The target is an invasion associated locus B family protein from Paracoccaceae.

Target sequence: MRRWILSTILVLSSFSQVFAGYEDTLLFSKGYWTVELTYNTDENSYWCSAKTANRRGQEFSVTAFENGTIVVFIFDNRWSLAKRPVRFLIDIDYSRWQIDGTADNIAVSIALSNNEKAGKFITELAQGSAVALFNMEERRLATFSLKGSRAALTELIDCWRKISVTDPFRTSTDPF

Starting binder: MTRSARERDREELRELADEEAGYSYEDLADSEDGRPFRRRRRSHIRYFARDGFADALSSIRPID

Computed backbone of the complex, before any changes:
């Protein structure tokens, strides 16, 4: 009886330690796209991610942080990029975008401004068939399907609206 | 470019993207609704958010 109780306690303690850090909740899936809510328990912060992956293990995501920032990430775990500014090309079907973004380790990123160009870029991702990453020598580095992206990006906005409203710090400061 | 040529090019883009996606009904890791379900991928963003990833705003512009 006492040994059985001690074993149960040990198992629960080990499980709790493994669980520290992040909690992911799958909210939506359609086509090749998913939407997840992530809670970072160490920072007490949330983000929403609409994302897809490909056969090469690369990932394309549109991530909305609780502070209102939207960042597009492209990940490749084979990369080892020094943290620096980087210029690259994004094709959404036949539209080409030149990006001055950031490289860091396994990612390149696009931190979107709240402007008309960012709105058009997101609209093209929602309405397109494919998105591709190229370097400035026009070598294709990644390709992703946009099948399901419109529904996923809609769910992303709904998720983002929820985390922005439910921010614990906002309830203490909002008189409206 | 004609409308028919644009439609052919768009179909080729879809085929390339589907090929790169690489999922099949045989890629079963979990099933949430009793249907075949693609293996859920863990987000790589955790590795950056854990380290306090800071983004300077990016410049984006359409080109020809």
């Amino acid at each position: 009886m006492r040994r059985w109780i001690l074993s149960t306690i040990l198992v629960l303690s080990s499980f709790s330690q493994v669980f520290a850090g992040y909690e992911d909740t799958l909210l939506f899936s359609k086509g090749y796209w998913t939407v997840e809510l992530t809670y970072n328990t160490d920072e007490n912060s949330y983000w929403c991610s609409a994302k897809t992956a490909n056969r090469r293990g690369q990932e394309f995501s549109v991530t909305a942080f609780e502070n209102g920032t939207i960042v597009v990430f492209i990940f490749d775990n084979r990369w080892s990029l020094a943290k620096r500014p980087v210029r690259f090309l994004i094709d959404i079907d036949y539209s080409r975008w030149q990006i001055d973004g950031t490289a860091d380790n396994i990612a390149v990123s696009i931190a979107l401004s709240n402007n008309e160009k960012a709105g058009k870029f997101i609209t093209e991702l929602a309405q397109g068939s494919a998105v591709a990453l190229f370097n400035m020598e026009e070598r294709r580095l990644a390709t992703f399907s946009l099948k399901g992206s419109r529904a996923a990006l809609t769910e992303l906005i709904d998720c983002w609206r929820k985390i922005s409203v439910t921010d614990p710090f906002r309830t203490s400061t909002d008189p409206f | 470019m004609t409308r028919s040529a644009r439609e052919r090019d768009r179909e080729e883009l879809r085929e390339l993207a589907d090929e790169e996606a690489g999922y099949s009904y045989e890629d079963l890791a979990d099933s949430e609704d009793g249907r075949p379900f693609r293996r859920r991928r863990r987000s790589h963003i955790r590795y950056f958010a854990r380290d306090g990833f800071a983004d300077a705003l990016s410049s984006i512009r359409p080109i020809d």

All structures and binding effects here are computed, not measured, and may be mistaken.

## Mutant 1: R6F, R10V

Following R6F and R10V, the target is predicted to be bound about as well as by the starting design, which remains the current lead. That design has no reliable placement on the target. In the mutant, both first-helix arginines become hydrophobic: Val10 rests against target Tyr94, while Phe6 finds no lasting partner.

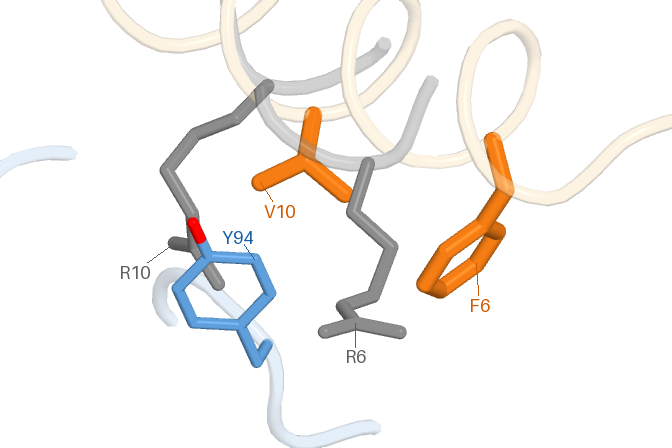
R10V and R6F near Tyr94, with the old binder overlaid on the new pose, old side chains gray, new ones orange and target residues blue. Only one of the repeated predictions is pictured each time, with dashes for its possible hydrogen bonds; some don't hold up in repeat predictions, and the text doesn't count them.

## Mutant 2: A17L, R41K, I45W, S58D

This mutant carries A17L, R41K, I45W and S58D; predicted binding is diminished. The mutations span both helices and a loop, but neither design docks convincingly, so contacts cannot explain the loss.

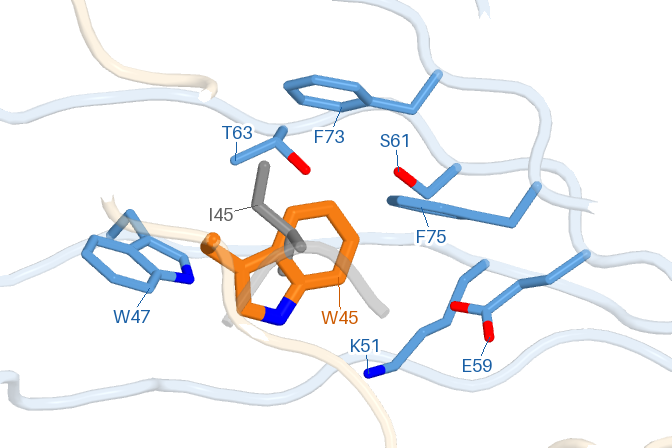
I45W with target Trp47, Thr63, Phe73 and Phe75.

## Mutant 3: A21I, F53Y

In the presence of A21I and F53Y, modelled binding appears unaffected. One loop gains hydrophobic bulk and another a hydroxyl, yet the binder's placement stays uncertain.

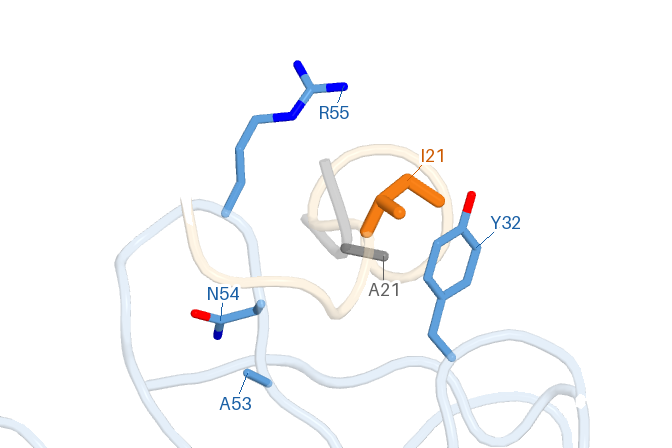
A21I with target Tyr32, Ala53, Asn54 and Arg55.

## Mutant 4: D9Q, Y23F

With D9Q and Y23F, binding holds steady, per the model. Removing a first-helix charge and a loop hydroxyl yields no dependable pose.

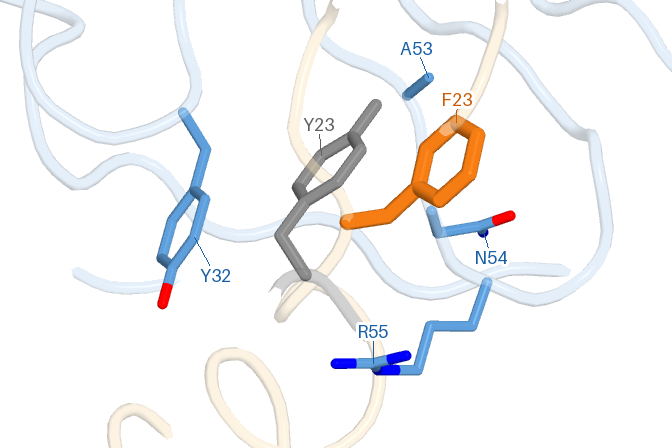
Y23F with target Tyr32, Ala53, Asn54 and Arg55.

## Mutant 5: R10P, A21V

In simulations of the complex, the R10P, A21V mutant binds about as favorably as the current lead. Proline usually disrupts a helix, but with both designs poorly placed, the tie says little about tolerance.

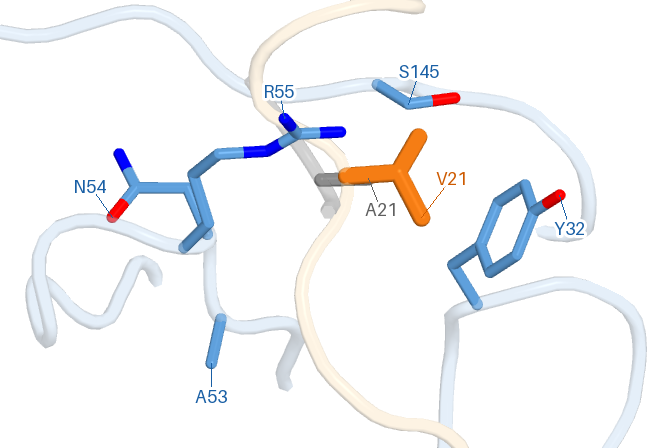
A21V with target Tyr32, Ala53, Arg55 and Ser145.

## Mutant 6: R14E, I45Q, S58A, R61E

For R14E, I45Q, S58A and R61E, the model expects binding to hold. A pose does emerge. Gln45, in the second helix, lies among target Trp47, Phe73 and Phe75 and hydrogen-bonds to Ser61 and Thr63, while Glu14 meets target Ser129. Ala58 and Glu61 form backbone hydrogen bonds with target Ala111 and Gln98 respectively, and Glu61 adds a salt bridge to Lys117. These contacts bring no overall gain, and the mutations are not kept.

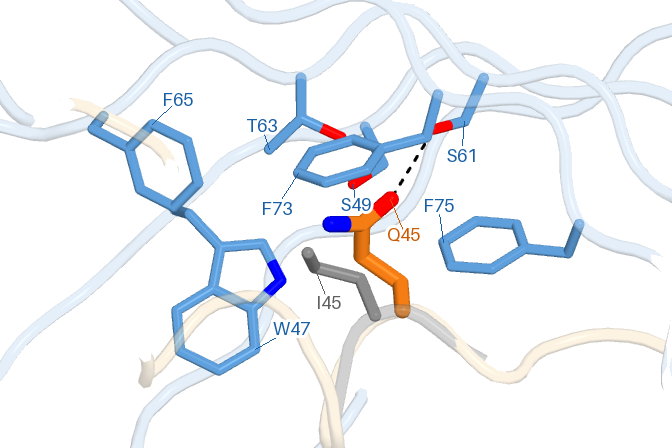
I45Q with target Trp47, Ser61, Thr63, Phe73 and Phe75.

## Mutant 7: I45L, I63M

Following I45L and I63M, the target should be bound as well as by the current lead, according to the prediction. Both swaps preserve hydrophobic character, and the docking remains unresolved.

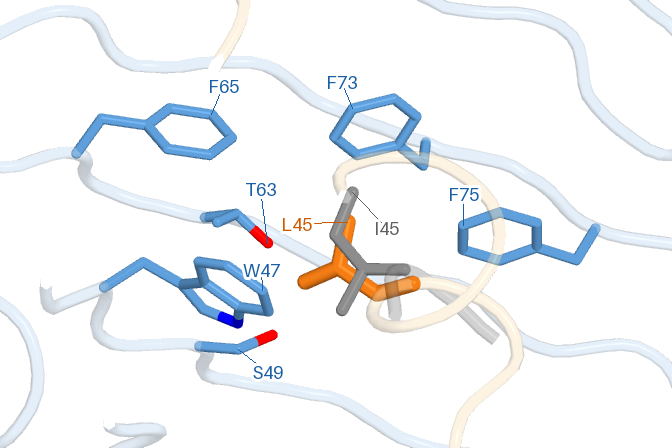
I45L with target Trp47, Phe65, Phe73 and Phe75.

## Mutant 8: R14K, L16V, Y23L, A49T

This mutant combines R14K, L16V, Y23L and A49T; computed binding is preserved. On the first helix, Lys14 meets target Ser129 and Val16 meets Thr143. Leu23 only grazes target Tyr32, and Thr49 has no consistent partner. The starting design stays the current lead.

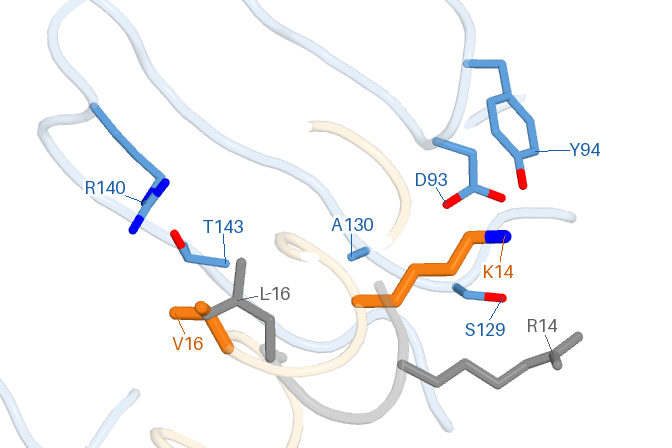
R14K and L16V with target Ser129, Ala130, Arg140 and Thr143.

## Mutant 9: R10W, S24A, I45N, R61E

In the presence of R10W, S24A, I45N and R61E, predicted binding appears enhanced. The previously unplaced binder now sets Trp10 against target Asp93 and Tyr94, with a hydrogen bond to Asp93; an indole suits this spot by offering both a broad face and a donor. Asn45 lies against target Tyr22 and Trp47 and hydrogen-bonds to Asp24, while the binder's Ala24 makes only glancing contacts.

Glu61 repeats its bonds to target Gln98 and Lys117 from mutant 6, suggesting that these alone are insufficient. No single mutation can be credited, and all four pass into the new current lead.

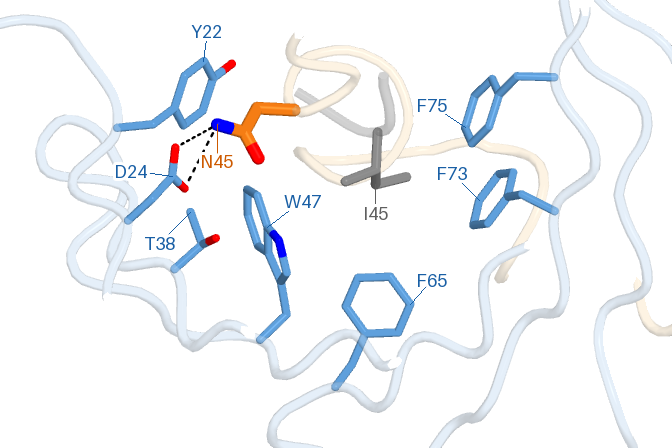
I45N with target Tyr22, Asp24, Trp47 and Phe65.

## Mutant 10: P36L, H44S

With P36L and H44S, binding rises sharply, per the model. Both lie in the second helix. Position 36 has no stable target contact before or after, though replacing proline may steady the helix. His44 touched target Phe75 and hydrogen-bonded to Glu59; the smaller Ser44 keeps only Phe75.

The pose shifts, bringing binder Phe37 against target Glu59, Phe75 and Asn77, while Asn45 loses target Tyr22 and Asp24. The gain plausibly comes from reseating the helix, though the two effects cannot be separated. This becomes the current lead.

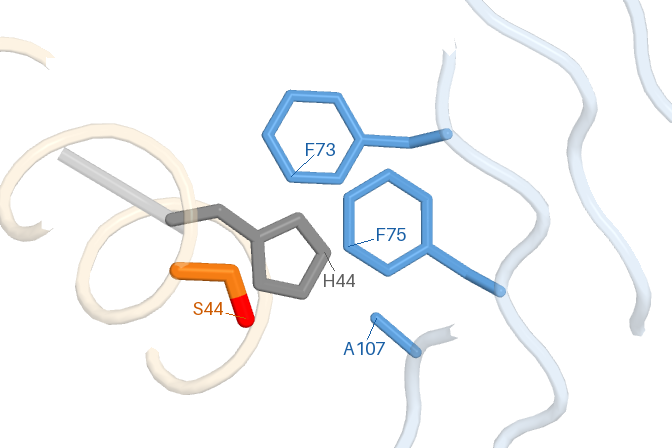
H44S with target Phe73, Phe75 and Ala107, the old binder overlaid on the new pose.

## Mutant 11: A24V, A49T

In simulations, the A24V, A49T mutant binds far less favorably than the current lead. Loop residue Ala24 brushed the target around Ala53 and Arg55, whereas Val24 presses against Lys51 and Thr52. Ala49 sat snugly on target Trp47 and Phe65, which Thr49 only skims. The binder moves, and Phe37 loses its new contacts. Branched side chains may be too bulky here, even though A49T was part of a neutral set before this pose was established.

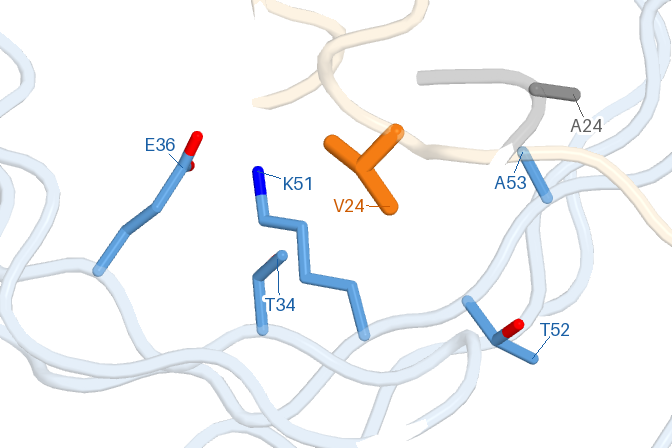
A24V with target Lys51, Thr52 and Ala53, the old binder overlaid on the new pose.

## Mutant 12: F53D, S58G

For F53D and S58G, the model expects binding to fall steeply. Loop position 53 lacks a steady partner either way. Ser58 lay against target Ile110 and Ala111, hydrogen-bonding to the Ala111 backbone; Gly58 loses that bonding and merely brushes Asp100 and Ile110. The pose changes, again at the cost of the Phe37 contacts. Glycine's flexibility may loosen the segment, but the new charge at 53 could also contribute.

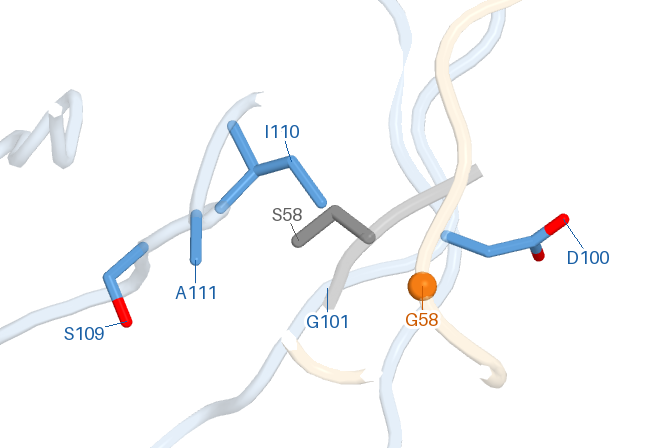
S58G with target Asp100, Ile110 and Ala111.

## Mutant 13: R3I, D51Q

Following R3I and D51Q, the target is predicted to be bound much more weakly than by the current lead. Arg3, in the first helix, rested on target Tyr94, and loop residue Asp51 hydrogen-bonded to Asn67. The mutant cannot be placed reliably, so it is unclear which change matters more.

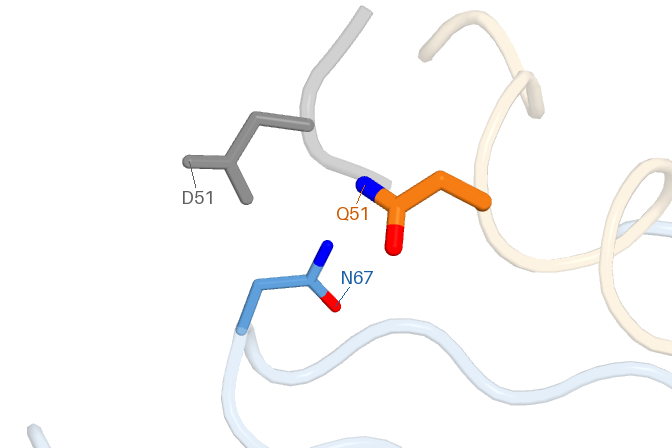
D51Q near target Asn67, with the mutant overlaid on the earlier pose.

## Mutant 14: W10Y, A17H, Y25D, R40Q

This mutant carries W10Y, A17H, Y25D and R40Q; predicted binding is greatly diminished. Previously, Trp10 engaged target Asp93 and Tyr94, Arg40 leaned on Ile106, Ala17 lightly met Ala130 and Ser145, and Tyr25 grazed Ala53 and Glu59. No credible pose survives. Losing the indole, crowding position 17 or placing an acid near target Glu59 are all possible causes.

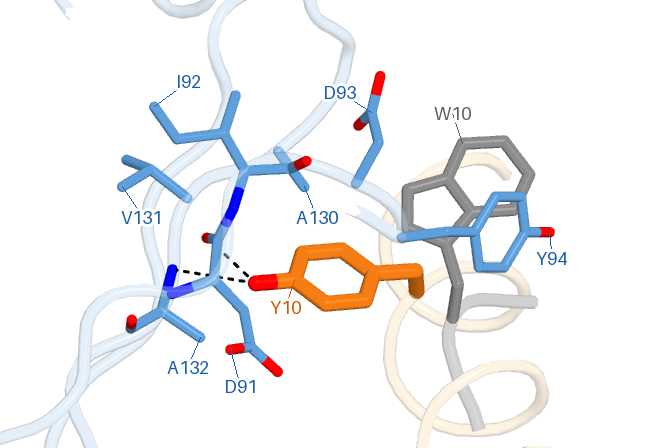
W10Y with target Asp93, Tyr94 and Ala130.

## Mutant 15: G22I, E61R

In the presence of G22I and E61R, computed binding appears enhanced. Loop residue Gly22 only skimmed the target, whereas Ile22 lies along Ala53, Asn54 and Arg55 and forms a backbone hydrogen bond with Ala53. Isoleucine favors an extended backbone, which may help this pairing. Nearby, binder Asp18 and Glu19 gain hydrogen bonds to target Ser145 and Arg55 respectively.

Restoring Arg61 keeps the backbone bond to target Gln98 and trades the Lys117 salt bridge for another hydrogen bond to Gln98, so that bridge looks dispensable. Both mutations enter the current lead.

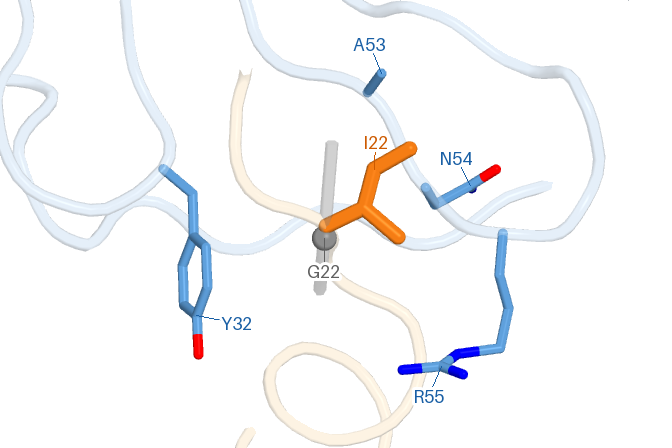
G22I with target Tyr32, Ala53, Asn54 and Arg55.

## Mutant 16: L16I, A24K

With L16I and A24K, binding drops, per the model. Leu16 rested against target Arg140 and Thr143, contacts that Ile16 fails to hold. Ala24 just reached target Thr34, while Lys24 forms a salt bridge with Glu36. The first helix also changes its contacts: Trp10 gains partners, but Arg6 loses target Tyr94 and Leu13 loses Asp93 and Ala130. The new bridge apparently does not offset these losses.

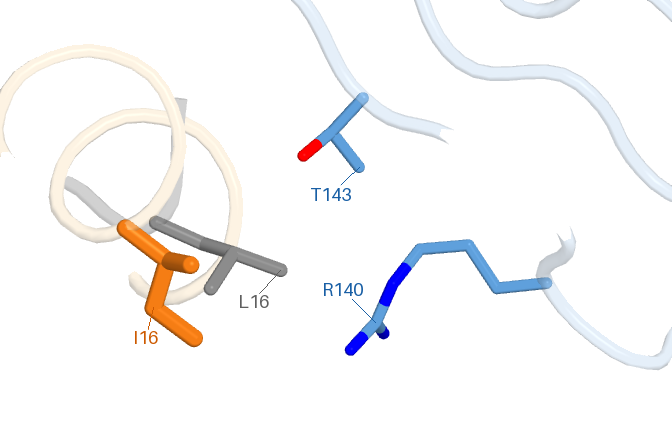
L16I with target Arg140 and Thr143.

## Final design

Mutant 15 is the best overall, with a confidently modelled interface and far better predicted binding than the start. It carries R10W, G22I, S24A, P36L, H44S and I45N.

Final sequence: MTRSARERDWEELRELADEEAIYAYEDLADSEDGRLFRRRRRSSNRYFARDGFADALSSIRPID

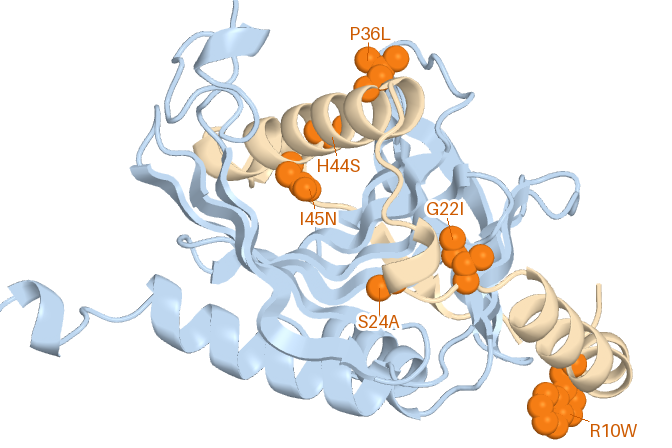
The whole final complex, with the target pale blue, the binder pale orange and side chains that differ from the start as orange spheres.

## What the target wants

The predictions favor a binder that engages several surfaces. On the first helix, Arg3 and Trp10 offer long or aromatic side chains to target Tyr94, Leu13 and Leu16 supply hydrophobic contact, and Ala17 fits against Ala130. Acidic Asp18 and Glu20 pair with target Lys147 and Arg56, and Ile22 bonds through its backbone to Ala53.

On the second helix, aromatic Phe37 and Phe48, small Ser44 and Ala49, and Asn45 cover the target's Trp47, Phe65, Phe73 and Phe75. Binder arginines 41, 42, 46 and 50 meet target Glu59, Asp24 and Glu43. Toward the C-terminus, binder residues 58, 59, 61 and 63 form backbone bonds with the target, while hydrophobic Ile60 sits against Trp97, Ile99 and Phe121.

The predictions disfavor proline at 36 together with histidine at 44, larger residues at 17, 24 and 49, isoleucine at 16, glycine at 22 or 58, and replacing Arg3, Trp10 or Asp51. Each caution is tentative, because these mutations were tested in combination.